User: The target is a NIPSNAP domain-containing protein from Bacillaceae.

Target sequence: MNKITVLTEYKAEDGKKENVLSAIDELKEQIEALGGREVIIYEGVDQPGLFVEQFLLPNMQAYEKMKRIREEERIDFWQTFNSYILGGKKKINMWAFEKK

Starting minibinder: MSLEELLEIIEEKFDERMIKSNGEELFYLFQNFLDDEDNEEMIIIFANMRHIFRRKGKKYSKEDRELLMKYAEKLKEIIKKQ

Co-folded model of the target and the binder:
């Protein structure tokens, strides 16, 4: 099976953009801890406070694990990070793509 | 490095020398284990310990130390069951 490209999209809550920005280094580390590789974080040029994560996972099992662990918030970092997001964890959109 | 060696480092490094040391070294060690670890409970514990160690340059509180020791004890329990 080919590697999975993951895109994750969310907006910082009003007044919390700097919290997201300050957390980016640890965000990358925590994504890597769940198996993510080649992690790149973007902020929207036309939409300040809109963020997109791009990273690779080895398969769909790893993708489902990433989604579940981030949603379950048993890791304190994710609980804190998700609280910075407009609408909370329910408004974090994640998609898995296969490169063609 | 083995998980036993990592636990020994954790126990040793949570004395007074932790203030001067090596949060970066422990951080890198955790990253290596997380890359290869299949046990989800261990992944969660490592990630929480990493979150505490991420505060480089900050003096660790008594609460931080107690929490790290609790995580180390949980890791030992998991190893015994494996």
């Amino acid at each position: 099976m080919n590697k999975i490209t993951v895109l994750t999209e969310y907006k910082a809550e009003d007044g919390k953009k700097e919290n997201v920005l300050s957390a980016i280094d640890e965000l990358k580390e925590q994504i890597e801890a769940l198996g993510g590789r080649e992690v790149i974080i973007y902020e929207g040029v036309d939409q300040p406070g809109l963020f997109v994560e791009q990273f690779l996972l080895p398969n769909m099992q790893a993708y489902e694990k990433m989604k579940r662990i981030r949603e379950e918030e048993r890791i304190d970092f994710w609980q804190t990070f998700n609280s910075y997001i407009l609408g909370g964890k329910k408004k974090i959109n994640m998609w898995a793509f296969e490169k063609k | 490095m083995s998980l036993e060696e990592l636990l020994e480092i954790i126990e040793e490094k949570f004395d007074e020398r932790m203030i001067k040391s090596n949060g970066e070294e422990l951080f890198y060690l955790f990253q290596n284990f997380l890359d290869d670890e299949d046990n989800e409970e261990m992944i969660i514990i490592f990630a929480n310990m990493r979150h505490i160690f991420r505060r480089k340059g900050k003096k660790y509180s008594k609460e931080d130390r107690e929490l790290l020791m609790k995580y180390a004890e949980k890791l030992k329990e998991i190893i015994k069951k494996q």

Model: Structures and outcomes here are all computed, so each verdict comes from a prediction rather than an assay.

User: Should E40D in the binder be avoided?

Model: Yes, predicted binding drops, and the starting design remains the template. On helix 3, E40 forms a salt bridge with target R68 and rests against I69, though it lies near the like-charged E72. The shorter aspartate pairs with target K65 and R68 but gives up I69, which suggests that reach matters here as well as charge.

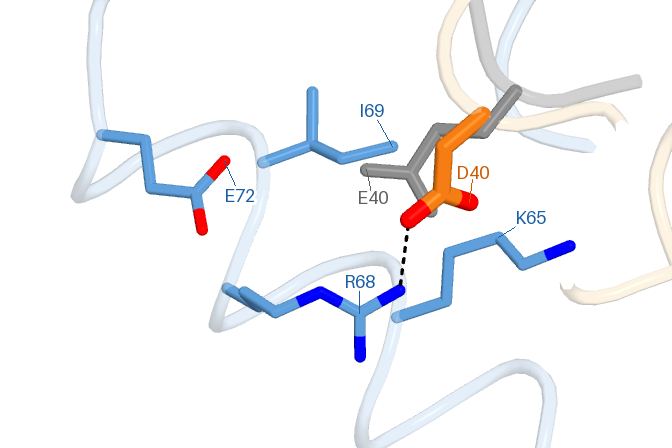
E40D beside target K65, R68, I69 and E72, with the old side chain gray, the new one orange and target residues blue. Dashes in these pictures mark polar contacts in a single prediction; the discussion ignores those that don't recur across predictions.

User: Is complex formation favoured or disfavoured by D35S with R50L?

Model: Favoured in the prediction, so both swaps enter the template. On helix 2, S35 gives up the salt bridge that D35 makes with target R37. On helix 3, L50 still lies against target E29, without the arginine's hydrogen bond to that backbone. These losses don't explain the gain, and neither swap can be credited alone.

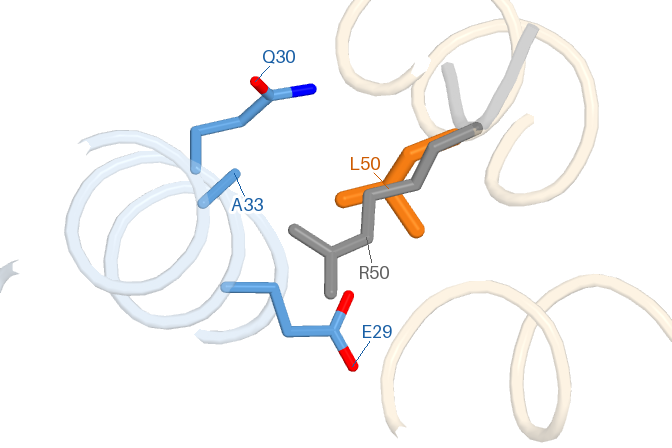
R50L with target E29, Q30 and A33.

User: Assess whether M18Y with A47L damages binding.

Model: It doesn't; modelled binding is about the same, and the template is kept. Position 18 on helix 2 has no lasting target contact either way. On helix 3, L47 touches target I75 as A47 does, but lacks its backbone hydrogen bond to Q30. The binder shifts, bringing its Q31 against target E32 and A33 while its E40 slips off target K65 and I69, so gains may offset losses.

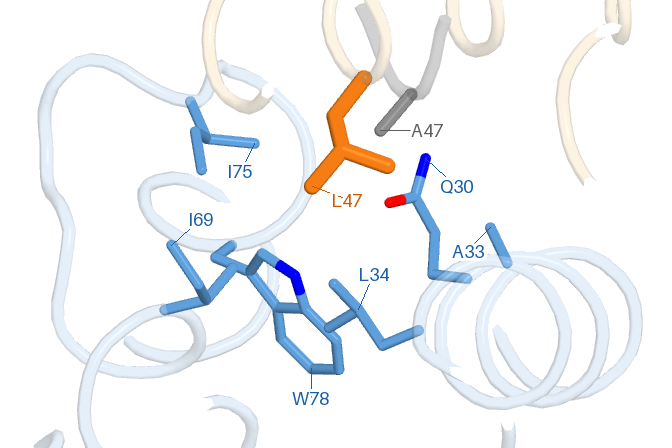
A47L among target Q30, A33, L34, I69, I75 and W78.

User: Should F30S with L50N be avoided?

Model: Yes, binding is expected to fall. Neither residue at 30, on helix 2, holds a target contact. Where L50 rests against target E29, the polar asparagine only grazes E29 and Q30. The pose moves, pairing binder E24 with target R37 but pulling binder L34 off target A33. Poorer packing at 50 is a plausible cause, though F30S may contribute.

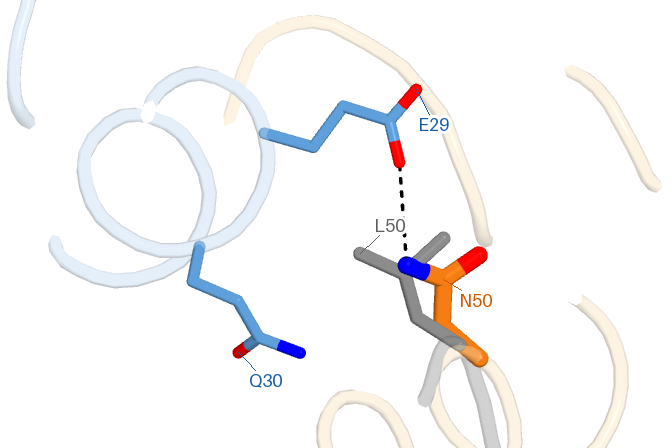
L50N next to target E29 and Q30.

User: Does A47R favour or disfavour the complex?

Model: It strongly disfavours it in the prediction. A47 sits against target I75 and makes a backbone hydrogen bond to Q30. With arginine, no reliable bound arrangement emerges, so there are no new contacts to read. A long, charged side chain probably doesn't fit there.

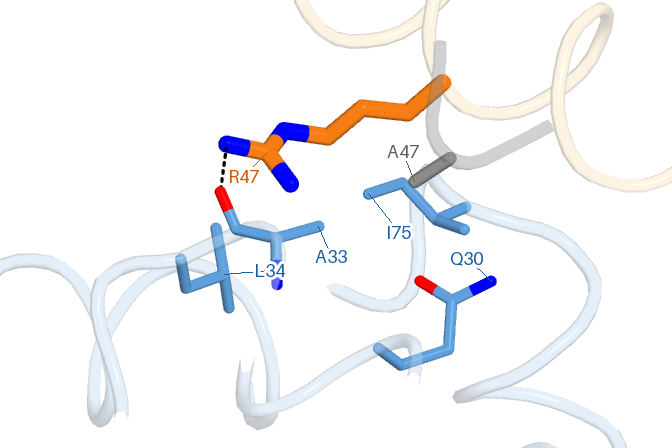
A47R with target Q30, A33, L34 and I75.

User: Assess whether F27Y with A47V damages binding.

Model: It does; predicted binding suffers badly. In the template, F27 on helix 2 lies against target E29 and E32, and A47 meets target Q30 and I75. The variant cannot be placed on the target with any certainty. Valine's branching or tyrosine's hydroxyl could be responsible.

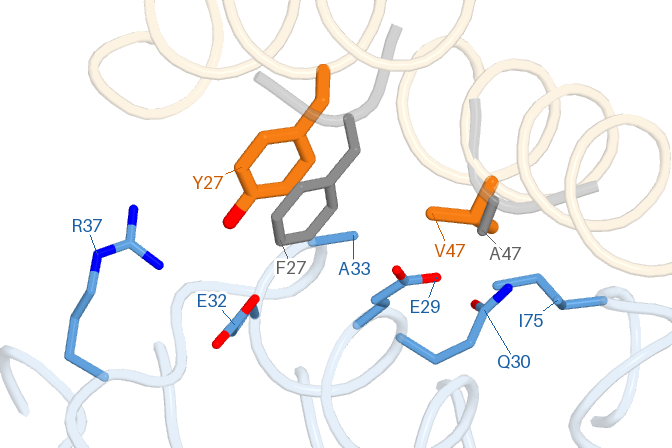
A47V and F27Y near target E29, Q30, E32, A33, R37 and I75.

User: Should F33A be avoided?

Model: No, it greatly boosts predicted binding and joins the template. Binder position 33, on helix 2, has no lasting target contact before or after. Nearby, however, binder S35 gains a backbone hydrogen bond to target R37, binder D36 a salt bridge with R37, and binder D38 a backbone hydrogen bond to target K65. Binder F27 and L34 lose their packing on target E29 and A33, respectively. Removing the ring may let the end of helix 2 and the following loop settle differently.

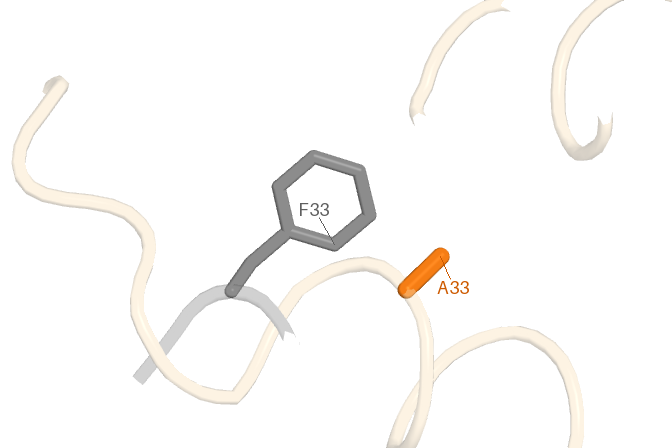
F33A, with the old binder laid onto the new pose and no target residue close enough to draw.

User: Is complex formation favoured or disfavoured by I43V?

Model: Strongly disfavoured, as modelled. On helix 3, isoleucine and valine alike only brush target A33, L34 and K65, so the local contacts explain little. Elsewhere, the backbone hydrogen bonds to target R37 and K65 vanish, and binder E24 approaches the like-charged target E29. Isoleucine's extra carbon may help support the template's arrangement.

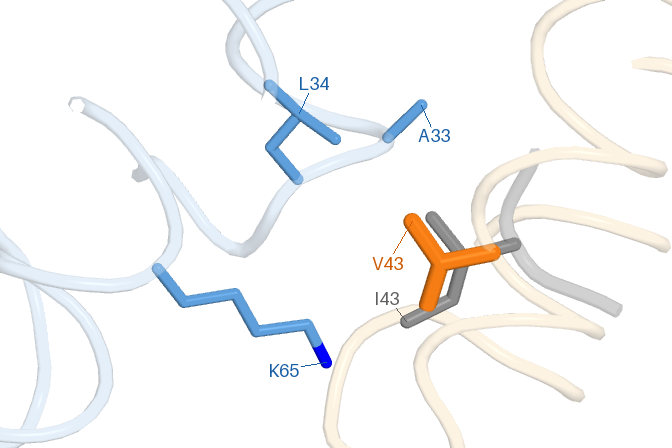
I43V facing target A33, L34 and K65.

User: Assess whether D38F with E41Q damages binding.

Model: It does; computed binding weakens. Loop residue D38 makes a backbone hydrogen bond to target K65, and E41 on helix 3 pairs with target R74. Neither replacement keeps a steady contact. Acidic residues seem better suited to these basic neighbours, although the swaps' effects can't be separated.

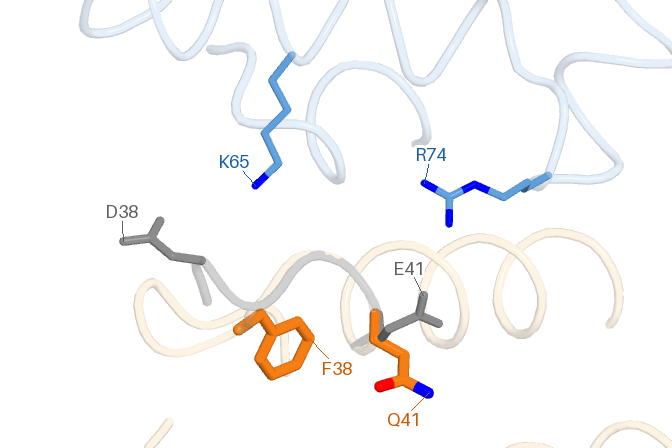
D38F and E41Q with target K65 and R74.

User: Should E40D be avoided on the current template?

Model: Yes, predicted binding drops here too. E40 lies along target K65 and I69 while pairing with R68. Aspartate forms salt bridges with K65 and R68 and escapes target E72, but loses the packing. Better charge pairing apparently doesn't repay the loss of a methylene group.

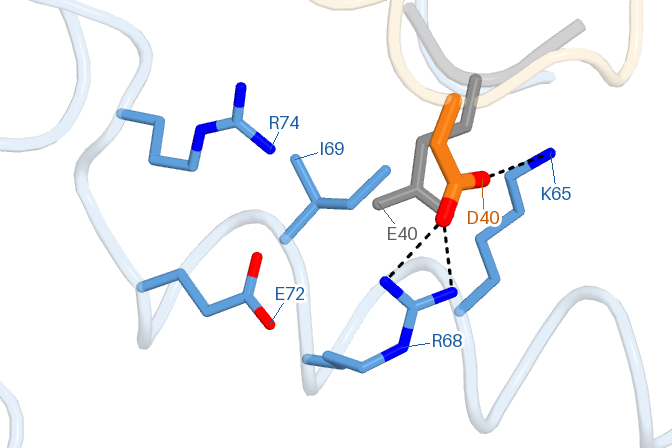
E40D among target K65, R68, I69, E72 and R74.

User: Is the complex favoured or disfavoured by I10L with I43V?

Model: Disfavoured, according to the prediction. Position 10 on helix 1 makes no lasting target contact in either form. V43 skims target A33 and L34 but no longer reaches K65, and binder E41 loses its salt bridge with target R74. The drop is smaller than with I43V alone, for reasons the contacts leave uncertain.

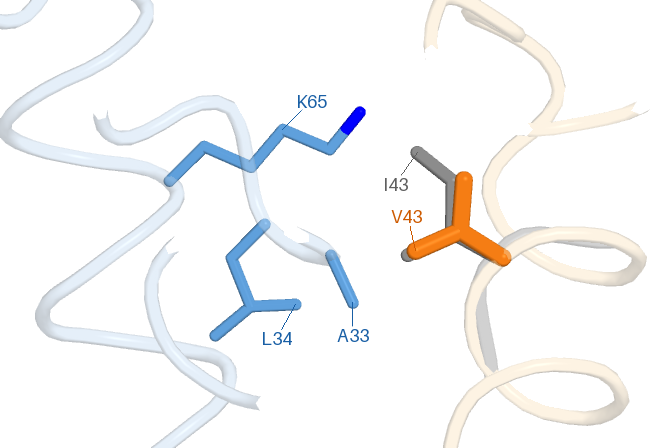
I43V beside target A33, L34 and K65.

User: Assess whether E40D with R55K damages binding.

Model: It does; modelled binding suffers severely. D40 again trades packing on target K65 and I69 for a salt bridge with K65, while loop position 55 has no steady partner as arginine or lysine. Binder S35 and D36 let go of target R37, and binder D38 exchanges its backbone hydrogen bond to K65 for a salt bridge. That disturbance may explain why the drop exceeds that of E40D alone.

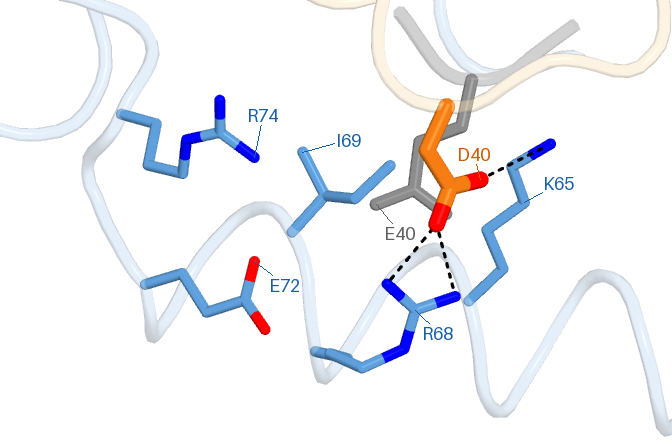
E40D with target K65, R68, I69, E72 and R74.

User: Should A47L on its own be avoided?

Model: Yes, expected binding falls sharply. Leucine touches more of the target, spanning Q30, A33, L34 and I75, but alanine's backbone hydrogen bond to Q30 goes. So do the links from binder S35, D36 and D38 to target R37 and K65. The earlier template, which tolerates A47L alongside M18Y by shifting, lacks those links, so extra bulk may cost more in the present pose.

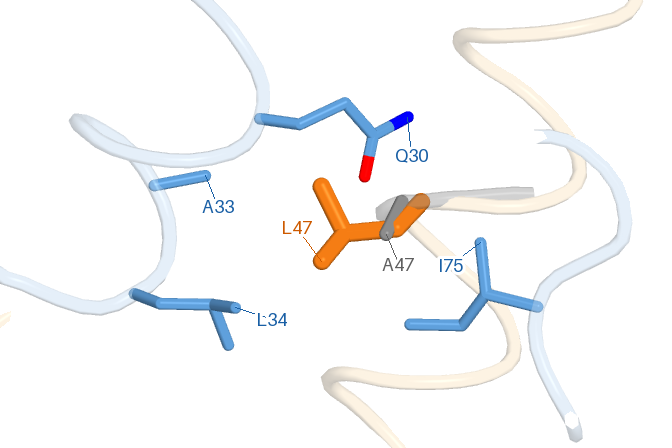
A47L against target Q30, A33, L34 and I75.

User: Is complex formation favoured or disfavoured by A47L with R54M?

Model: Heavily disfavoured in the prediction. L47 presses on target Q30, L34 and I75 and this time keeps the backbone hydrogen bond, yet the same links to target R37 and K65 disappear. On helix 3, M54 preserves arginine's packing against target E26 and E29 but cannot form its salt bridge with E29. Crowding at 47 may be enough to explain the drop, leaving the cost of R54M unclear.

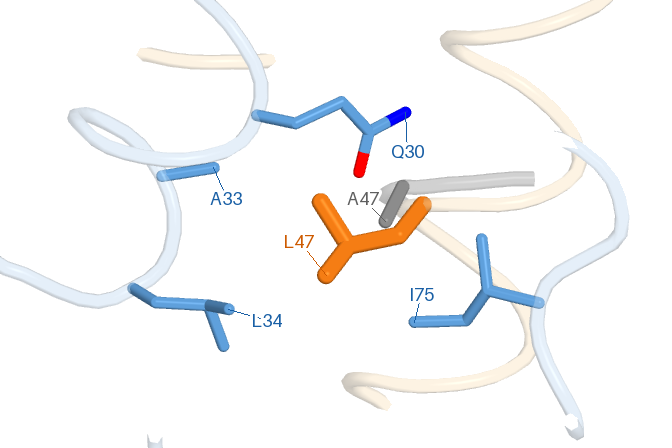
A47L surrounded by target Q30, A33, L34 and I75.

User: Assess whether I43V with Y60P damages binding.

Model: It does; computed binding is far weaker. V43 keeps isoleucine's glancing contact with target A33, L34 and K65, and loop position 60 has no steady target partner either way. Binder F27 regains its packing on target E29, but binder S35, D36 and D38 lose their hold on target R37 and K65. I43V alone fares similarly, so the proline need not be the cause.

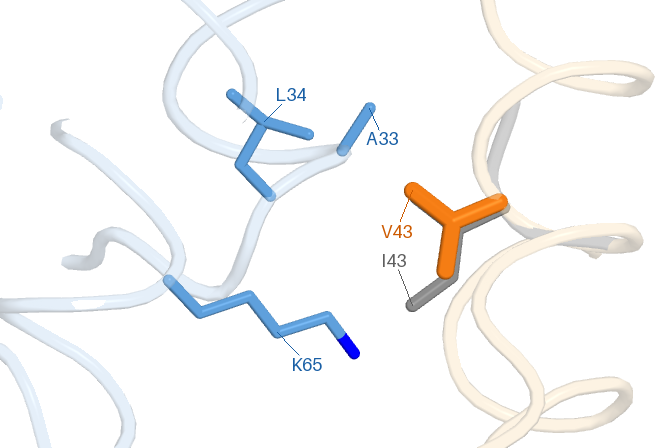
I43V near target A33, L34 and K65.

User: Should F27Q be avoided?

Model: Yes, predicted binding drops steeply. Phenylalanine and glutamine both just graze target E29, so the contacts don't account for it. The ring might help hold helix 2 in place, but that is conjecture.

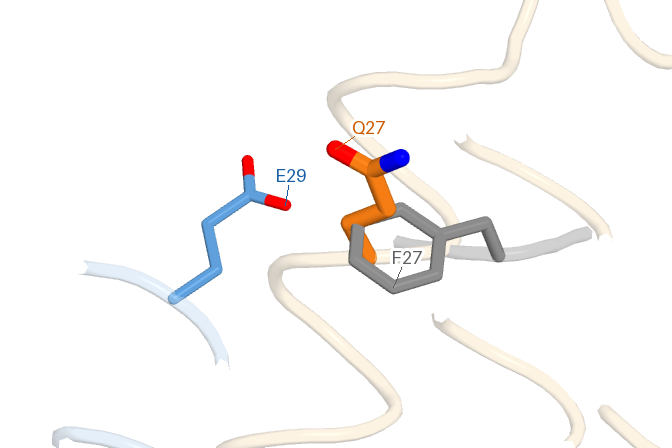
F27Q beside target E29.

User: Which design comes out best, and what does this target want from a binder?

Model: The template carrying F33A, D35S and R50L comes out best, with a confidently modelled interface and far better predicted binding than the start.

Its sequence: MSLEELLEIIEEKFDERMIKSNGEELFYLFQNALSDEDNEEMIIIFANMLHIFRRKGKKYSKEDRELLMKYAEKLKEIIKKQ

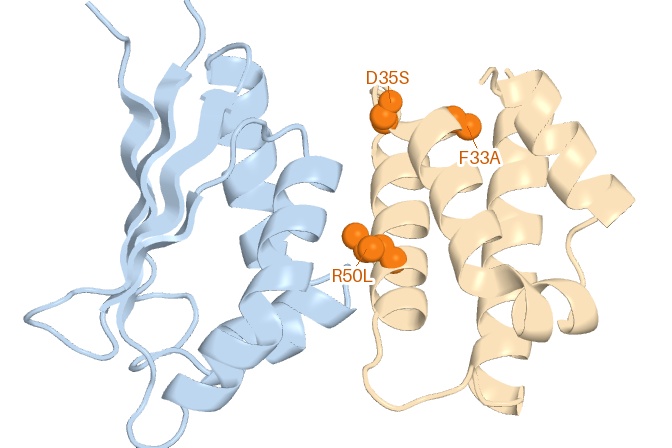
The whole final complex, with the target pale blue, the binder pale orange and side chains that differ from the start as orange spheres.

The predictions favour an interface carried by binder helix 3. Glutamates at 40 and 41 meet target R68 and R74, with E40 long enough to lie against target I69. Binder I44, a small A47 and N48 gather around target I75, and N48 hydrogen bonds to the target backbone at R74 and D76. Further along, binder L50 covers target E29 and Q30, binder H51 hydrogen bonds to target E26, and binder R54 pairs with target E29.

They also favour alanine over phenylalanine at binder position 33, which comes with links from binder S35, D36 and D38 to target R37 and K65. Binder I43 and F27 are worth keeping despite their faint contacts. The predictions argue against shortening E40 or I43, replacing F27 with glutamine, removing the acids at 38 and 41 together, or enlarging A47.